The starting design was a 122-residue nanobody that lay across a helix and an adjacent strand of its target, a BON domain-containing protein from Burkholderiaceae.

Target sequence: MSTAKSASQVPTSKSADRALQKRVRAALTKAKDVTASNITVRAHGGAVILEGSVPDQDDIDKAAAVAKGVSGVTSVKNVLTVRSPGQ

Starting nanobody: QVQLQESGGGLVQAGGSLRLSCAASGTLSSNNYMGWYRQAPGKERELVASISSRGRTIYADSVKGRFTISRDNAKNTVYLQMNSLKPEDTAVYYCAVDFRTSGGGTLVYFYWGQGTQVTVSS

The predicted pose of the binder on its target:
Amino acid sequence: MSTAKSASQVPTSKSADRALQKRVRAALTKAKDVTASNITVRAHGGAVILEGSVPDQDDIDKAAAVAKGVSGVTSVKNVLTVRSPGQ
Amino acid sequence: QVQLQESGGGLVQAGGSLRLSCAASGTLSSNNYMGWYRQAPGKERELVASISSRGRTIYADSVKGRFTISRDNAKNTVYLQMNSLKPEDTAVYYCAVDFRTSGGGTLVYFYWGQGTQVTVSS
């Protein structure tokens, strides 16, 4: 039962959200197995949303795995789609 | 609703080997990744290796060729064989499991183990 004790919502700060977005993007760019050029990262508190496209299905799962490791990320919503190069 | 039990950490000399295990209790989704992350003091937690229920693997560049991830789906257990260990591998290693849920995109939830210390002495 975590309903009462889970009031640990991060106070909203645009700069804190931007910092997390930058750190997640940096991690994605460093991951050589993920093509991050068409990925948009959004964050609100610790919730991260990955939007955009990647070249294949494996990159969808890899992007989420990489984002999950970044300090401050509590969940990842993966809305990435597969788009072959040249589409 | 998922509990993770890690084992296998410890102190080892450089060049040595360790094998980490992590058993998940509870129900896992049919499309999941189990894996290992590590965190050294003052550093970000980083992906080490991850393996899907279908056998697809992901490795950090720093461990490729030295670490091998595997899983036993019947036991819901993931293993990390760590060979040729270096002092730079010293960290707390965390087991992690993620799940997909449907609806409006794929929401990935994480469950984390408590971590097991790996210390590589020179």
């Amino acid at each position: 039962m975590s309903t009462a004790k889970s009031a640990s919502q991060v106070p909203t700060s645009k700069s804190a959200d931007r910092a997390l977005q930058k750190r997640v993007r940096a991690a994605l760019t460093k991951a050589k197995d993920v093509t991050a050029s068409n990925i948009t990262v959004r964050a609100h508190g610790g919730a991260v949303i990955l939007e955009g496209s990647v070249p294949d299905q494996d990159d969808i799962d890899k992007a989420a795995a990489v984002a999950k490791g970044v300090s401050g990320v509590t969940s990842v919503k993966n809305v990435l789609t597969v788009r072959s190069p040249g589409q | 609703q998922v509990q993770l039990q890690e084992s296998g950490g410890g102190l080892v000399q450089a060049g040595g080997s360790l094998r980490l295990s992590c058993a998940a209790s509870g129900t896992l989704s049919s499309n999941n990744y189990m894996g290992w992350y590590r965190q050294a003091p003052g550093k970000e937690r980083e992906l080490v290796a991850s393996i899907s229920s279908r056998g697809r693997t992901i490795y950090a560049d720093s461990v490729k060729g030295r670490f091998t991830i595997s899983r036993d789906n019947a036991k819901n257990t993931v293993y990390l064989q760590m060979n040729s260990l270096k002092p730079e591998d010293t960290a707390v290693y965390y087991c992690a499991v993620d799940f997909r849920t449907s609806g409006g995109g794929t929401l990935v939830y994480f469950y984390w183990g408590q971590g097991t210390q790996v210390t590589v002495s020179s």

Structures and binding effects were all evaluated in silico, and none was measured. Numbering runs sequentially along each chain and follows no antibody scheme.

The nanobody's CDR3 ran along the target strand, with Thr106 and Val108 pairing backbone to backbone with target Asn78 and Val76. Binder Phe110 rested between helix and strand, while Tyr37, Asp98 and Trp112 gathered around target Lys68. Further along the helix, binder Tyr33, Arg56 and Arg100 met the acidic target residues Asp58 and Asp61. Framework Glu44 formed a salt bridge with target Arg23.

The calculations suggested that p.Val108Ile may render the nanobody far more potent at binding the target than the starting design. Both valine and isoleucine at this CDR3 position packed against target Val76 and hydrogen-bonded to its backbone, so the contacts did not explain the gain. Isoleucine keeps the β-branching that suits a strand, and its extra carbon may have improved the fit. This mutant became the current lead.

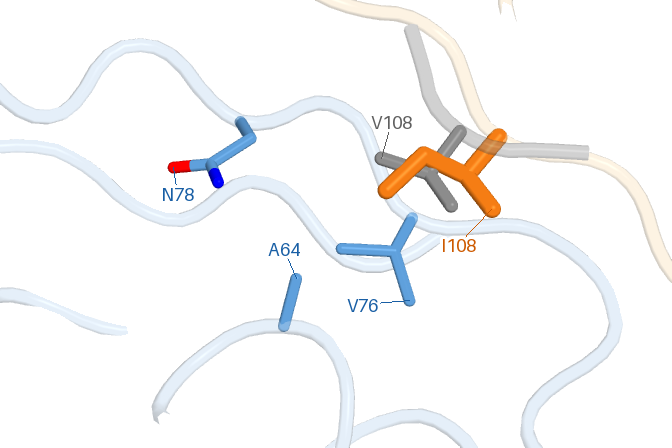
p.Val108Ile beside target Ala64, Val76 and Asn78, with the old side chain in gray, the new one in orange and target residues in blue. These views use one predicted model apiece and draw its polar contacts as dashes; the discussion ignores those that don't recur across predictions.

Applied to this lead, p.Phe110Tyr was predicted to be highly detrimental to binding. Phenylalanine had touched target Lys68, Val73, Thr74 and Ser75. Tyrosine kept Lys68 and Ser75 and reached Val76, but left Val73 and Thr74. Binder Asp98 also lost its salt bridge to target Lys68, and Ile108 its packing on Val76. The added hydroxyl probably could not be accommodated without shifting the ring. The mutation was dropped.

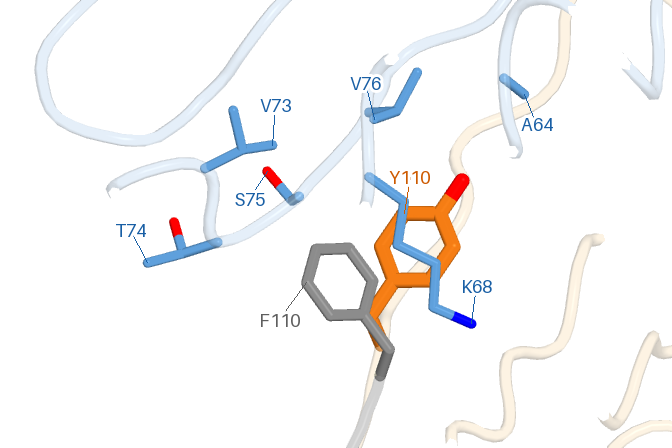
p.Phe110Tyr among target Ala64, Lys68 and Val73 to Val76.

Following p.Tyr33Thr+p.Ala96Ser, the target was expected to be bound better than by the current lead. In CDR1, Thr33 gave up the tyrosine's hydrogen bond and packing with target Asp61. At the base of CDR3, Ser96 hydrogen-bonded to target Lys68, where alanine had made no steady contact. Framework Glu44 and Arg45 settled against target Val70 and Gly69, with Arg45 adding a backbone hydrogen bond. Elsewhere, binder Tyr37 lost its hydrogen bond to target Ala65, Lys64 its salt bridge to target Asp33, and Ile108 its packing on Val76. A hydroxyl is a reasonable partner for lysine, but neither mutation could be credited alone. Both were carried forward.

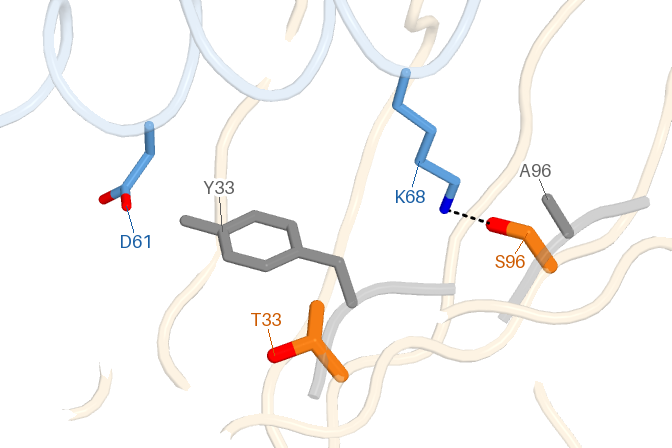
p.Tyr33Thr+p.Ala96Ser with target Asp61 and Lys68.

Once p.Phe110Ile was introduced, the modelled interaction weakened sharply. Isoleucine still touched target Lys68 and Ser75 but missed Val73 and Thr74. Binder Tyr37 regained its hydrogen bond to target Ala65 while coming off Lys68, and Glu44 lost both Arg23 and Val70. Hydrophobicity alone seemed insufficient, perhaps because a short, branched side chain could not span the site as the flat ring did. Phe110 stayed.

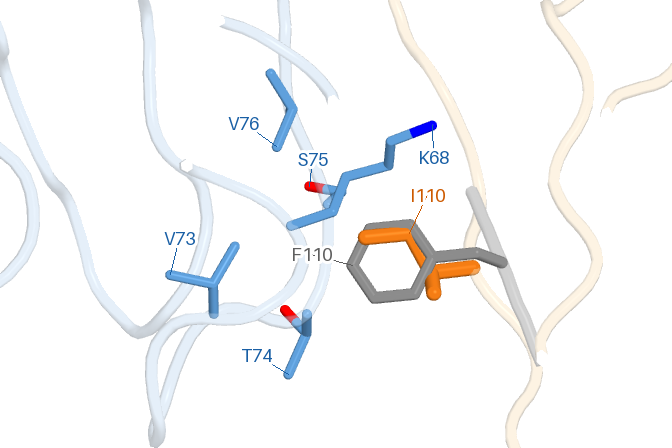
p.Phe110Ile against target Lys68 and Val73 to Val76.

With p.Tyr109Ile+p.Phe110Tyr, the predicted ranking fell far below that of the current lead. Binder Tyr109 had leaned on target Ser75, whereas Ile109 found no steady partner. Tyr110 hydrogen-bonded to the backbone of target Thr74 but no longer packed against it or Val73. Since tyrosine at 110 had already fared badly alone, the cost of Ile109 could not be judged. Neither was kept.

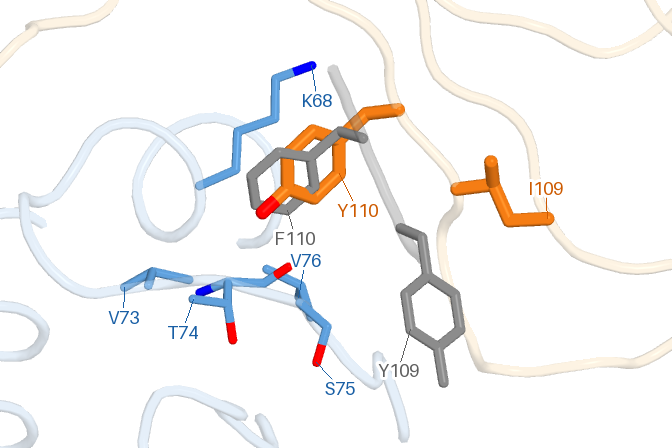
p.Tyr109Ile+p.Phe110Tyr near target Lys68 and Val73 to Val76.

The model indicated that p.Thr106Gln+p.Ile108Trp may make the nanobody less potent at binding than the current lead. Both CDR3 positions retained their backbone hydrogen bonds. Gln106 added packing on target Asn78, and Trp108 spread over target Asp61, Ala64 and Val76. The broader contact did not account for the decline, although the large indole may have fitted awkwardly between helix and strand. The lead was unchanged.

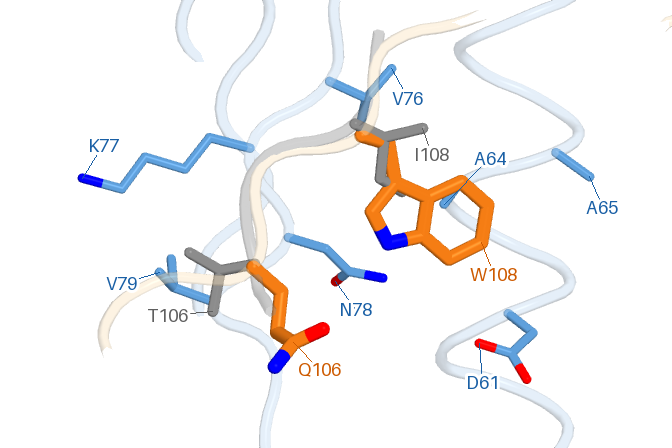
p.Thr106Gln+p.Ile108Trp with target Asp61, Ala64, Ala65 and Val76 to Val79.

In this background, p.Arg56His+p.Ile58Phe+p.Phe110Ile was predicted to be severely detrimental to binding. The mutant could not be placed reliably on the target, so its contacts were unknown. In the lead's CDR2, Arg56 had formed salt bridges with target Asp58 and Asp61, and Ile58 had packed on target Asp61 and Lys62. Histidine, shorter and mostly uncharged, would be a poor substitute beside those acids, but Ile110 alone had already caused a large predicted loss. All three mutations were discarded.

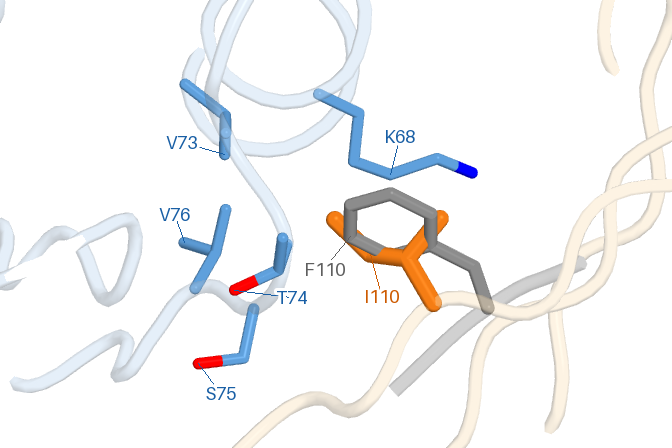
The p.Phe110Ile mutation of this mutant, with target Lys68 and Val73 to Val76.

After p.Phe110Met, the target was expected to be bound much worse than by the current lead. No dependable binding arrangement emerged to compare with the phenylalanine's seat between helix and strand. Methionine is nonpolar and similar in size, which suggested that the ring's rigid, flat shape mattered. The mutation was set aside.

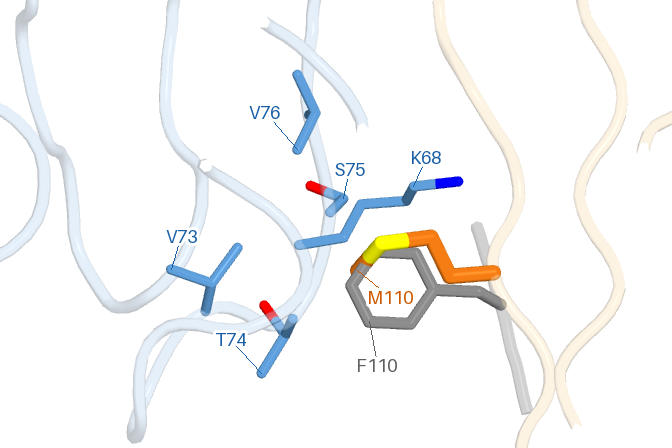
p.Phe110Met with target Lys68 and Val73 to Val76.

When p.Arg100Trp was introduced, the computed interaction persisted essentially unaltered. In this lead, CDR3 Arg100 only grazed target Asp61, and tryptophan made no lasting contact. There was apparently little to lose by removing the charge and nothing to gain from the ring. Arg100 was retained.

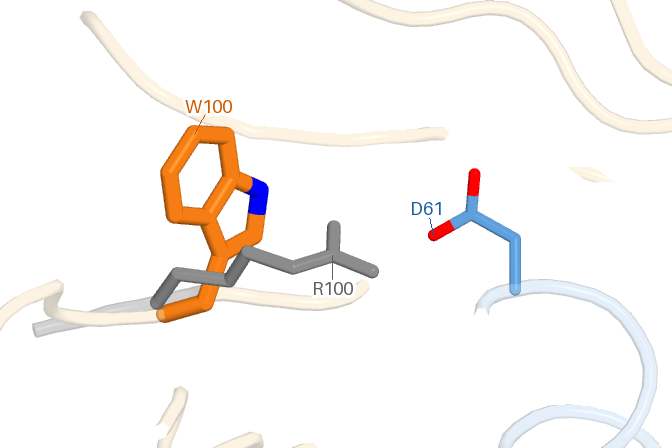
p.Arg100Trp near target Asp61.

With p.Ile58Thr+p.Ser96Asp, the nanobody likely ranked far below the current lead in predicted binding. The smaller, polar Thr58 lost the isoleucine's packing on target Asp61 and Lys62. Asp96 replaced the serine's hydrogen bond to target Lys68 with a salt bridge and packing, while binder Asp98 stopped packing on that lysine and Tyr37 regained its bond to target Ala65. The loss could have come from the missing CDR2 contact, from crowding two acids around one lysine, or from both. Neither mutation advanced.

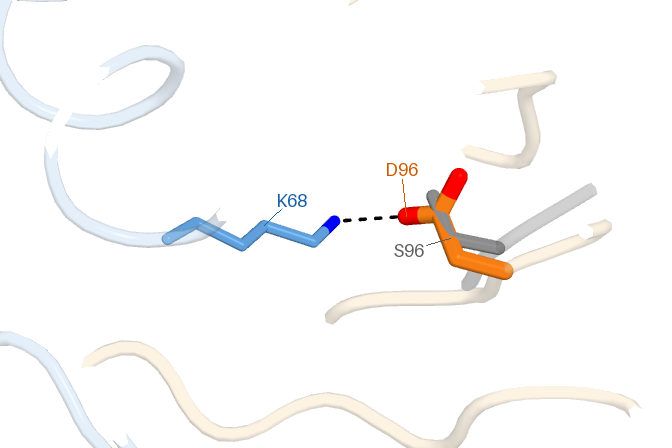
The p.Ser96Asp mutation of this mutant beside target Lys68.

By calculation, p.Thr106Ser+p.Ile108Tyr+p.Tyr109Phe left the nanobody about as potent at binding as the current lead. Ser106 and Tyr108 preserved the backbone pairing with target Asn78 and Val76, and Phe109 touched target Ser75 as tyrosine had. Main-chain hydrogen bonds can survive side-chain changes, which may explain the tolerance. At least in this combination, an aromatic residue was acceptable at 108. The lead stood.

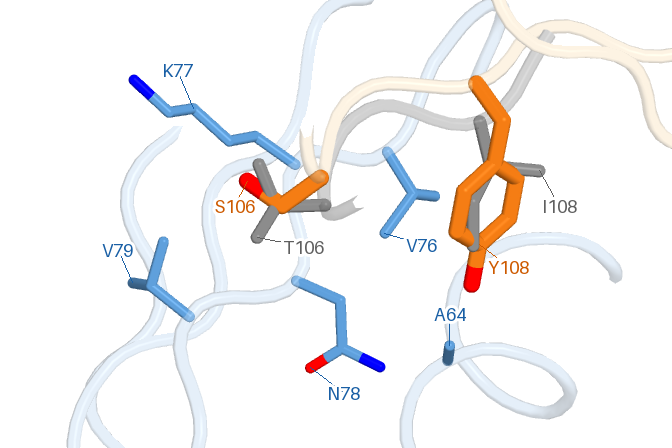
The p.Thr106Ser and p.Ile108Tyr mutations with target Ala64 and Val76 to Val79.

Applied to the current lead, p.Ser53Thr+p.Ile58Leu+p.Ser102Gly was predicted to be beneficial for binding. Neither position 53 in CDR2 nor 102 in CDR3 touched the target steadily, before or after. Binder Leu58 kept the packing on target Asp61 and Lys62 and extended it to target Asp58. Leucine branches further from the backbone than isoleucine and may have covered more of the helix, although indirect effects of the other mutations could not be excluded. This mutant became the current lead.

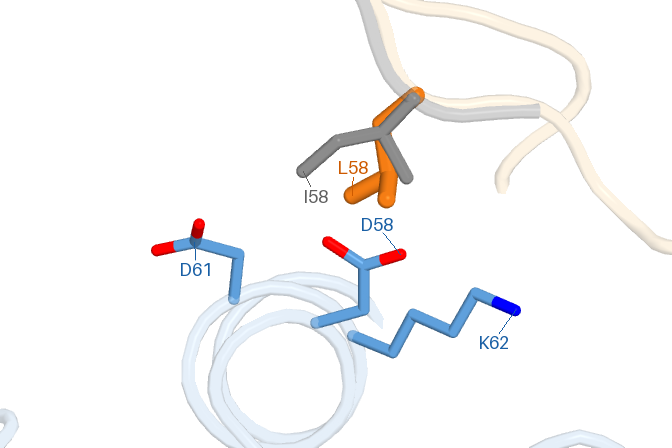
The p.Ile58Leu mutation of this mutant against target Asp58, Asp61 and Lys62.

Following p.Thr106Gln, the target was expected to be bound about as well as by the current lead. Threonine here packed on target Asn78 and Val79. Glutamine kept only the Val79 packing, but the backbone hydrogen bond to Asn78 held. This pointed to Trp108 as the likelier cause of the earlier decline with p.Thr106Gln+p.Ile108Trp, though the backgrounds differed. Thr106 remained.

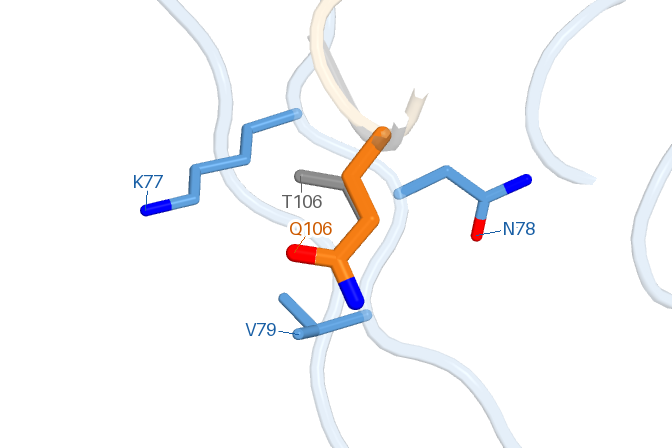
p.Thr106Gln alongside target Lys77, Asn78 and Val79.

Once p.Leu58Ile+p.Phe110Pro was introduced, the predicted interaction weakened greatly. Binder Ile58 no longer reached target Asp58, and Pro110 touched only target Lys68. Framework Arg45 came away from target Gly69, and binder Asp61 lost its hydrogen bond to target Asp33. Binder Trp112 gained Gly69 and Tyr37 bonded to Ala65 again, evidently without compensating. Proline removes the aromatic ring and constrains the backbone, so it was the likelier main cause. Both mutations were rejected.

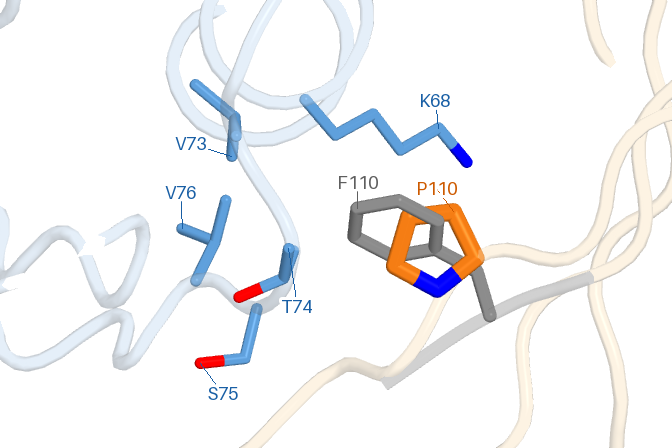
The p.Phe110Pro mutation of this mutant with target Lys68 and Val73 to Val76.

With p.Leu58Ile+p.Ser96Ala+p.Ile108Val, the nanobody was computed to rank far below the current lead. Each mutation restored a starting residue. Binder Ile58 lost target Asp58, Ala96 lost the hydrogen bond to target Lys68, and Val108 kept its backbone pairing. Binder Arg100 also lost the salt bridge to target Asp61 that it made in this lead, and Thr106 came off target Val79. The result agreed with the earlier gains without separating their contributions. The reversions were not adopted.

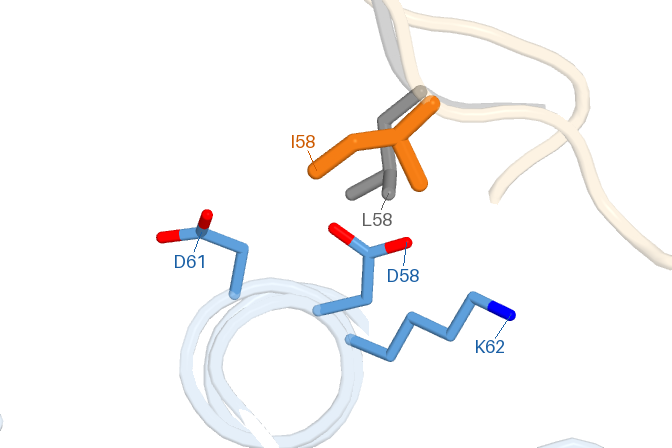
The p.Leu58Ile mutation of this mutant with target Asp58, Asp61 and Lys62.

The calculations suggested that p.Ser96Ala+p.Ile108Ala may render the nanobody much less potent at binding than the current lead. Ala96 could not hydrogen-bond to target Lys68, and binder Arg100 again lost target Asp61, while Tyr37 recovered its bond to target Ala65. Ala108 still paired with the backbone of target Val76. That pairing was apparently not enough without the serine hydroxyl and a larger side chain at 108, though their shares remained unresolved. The lead was kept.

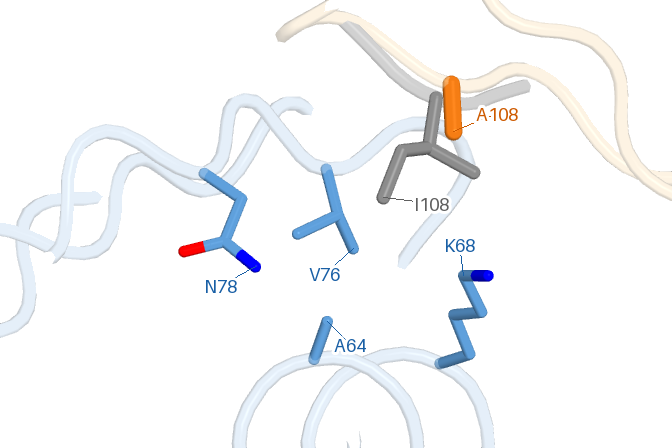
The p.Ile108Ala mutation of this mutant with target Ala64, Lys68, Val76 and Asn78.

The best design overall carried p.Tyr33Thr+p.Ser53Thr+p.Ile58Leu+p.Ala96Ser+p.Ser102Gly+p.Val108Ile. It was predicted to bind far better than the starting nanobody, with a confidently modelled interface.

Final nanobody: QVQLQESGGGLVQAGGSLRLSCAASGTLSSNNTMGWYRQAPGKERELVASISTRGRTLYADSVKGRFTISRDNAKNTVYLQMNSLKPEDTAVYYCSVDFRTGGGGTLIYFYWGQGTQVTVSS

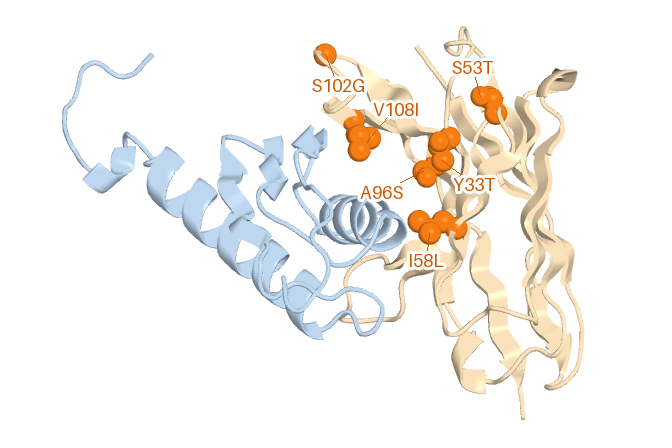
The whole final complex, with the target in pale blue, the binder in pale orange and side chains that differ from the start as orange spheres.

Taken together, the predictions favored a binder that paired its CDR3 backbone with target Val76 and Asn78 and laid Phe110 across target Lys68, Val73, Thr74 and Ser75. Every replacement tried at 110 fared much worse, even tyrosine. At binder position 108, isoleucine was preferred to valine and tyrosine was tolerated in combination, whereas alanine and tryptophan appeared only in poorer mutants. Position 106 accepted threonine, serine or glutamine.

On the helix, the favored arrangement surrounded target Lys68 with a small hydroxyl at binder position 96, an acid at 98 and the aromatic Tyr37 and Trp112. Leu58 covered target Asp58, Asp61 and Lys62, with Arg56 supplying positive charge beside the acids. Framework Glu44 and Arg45 held target Arg23 and the Gly69 to Ser71 stretch, though neither was mutated. The predictions argued against losing the phenylalanine at 110 and, less directly, against a small polar residue at 58 or alanine or aspartate at 96. An added salt bridge or broader packing did not in itself bring better predicted binding.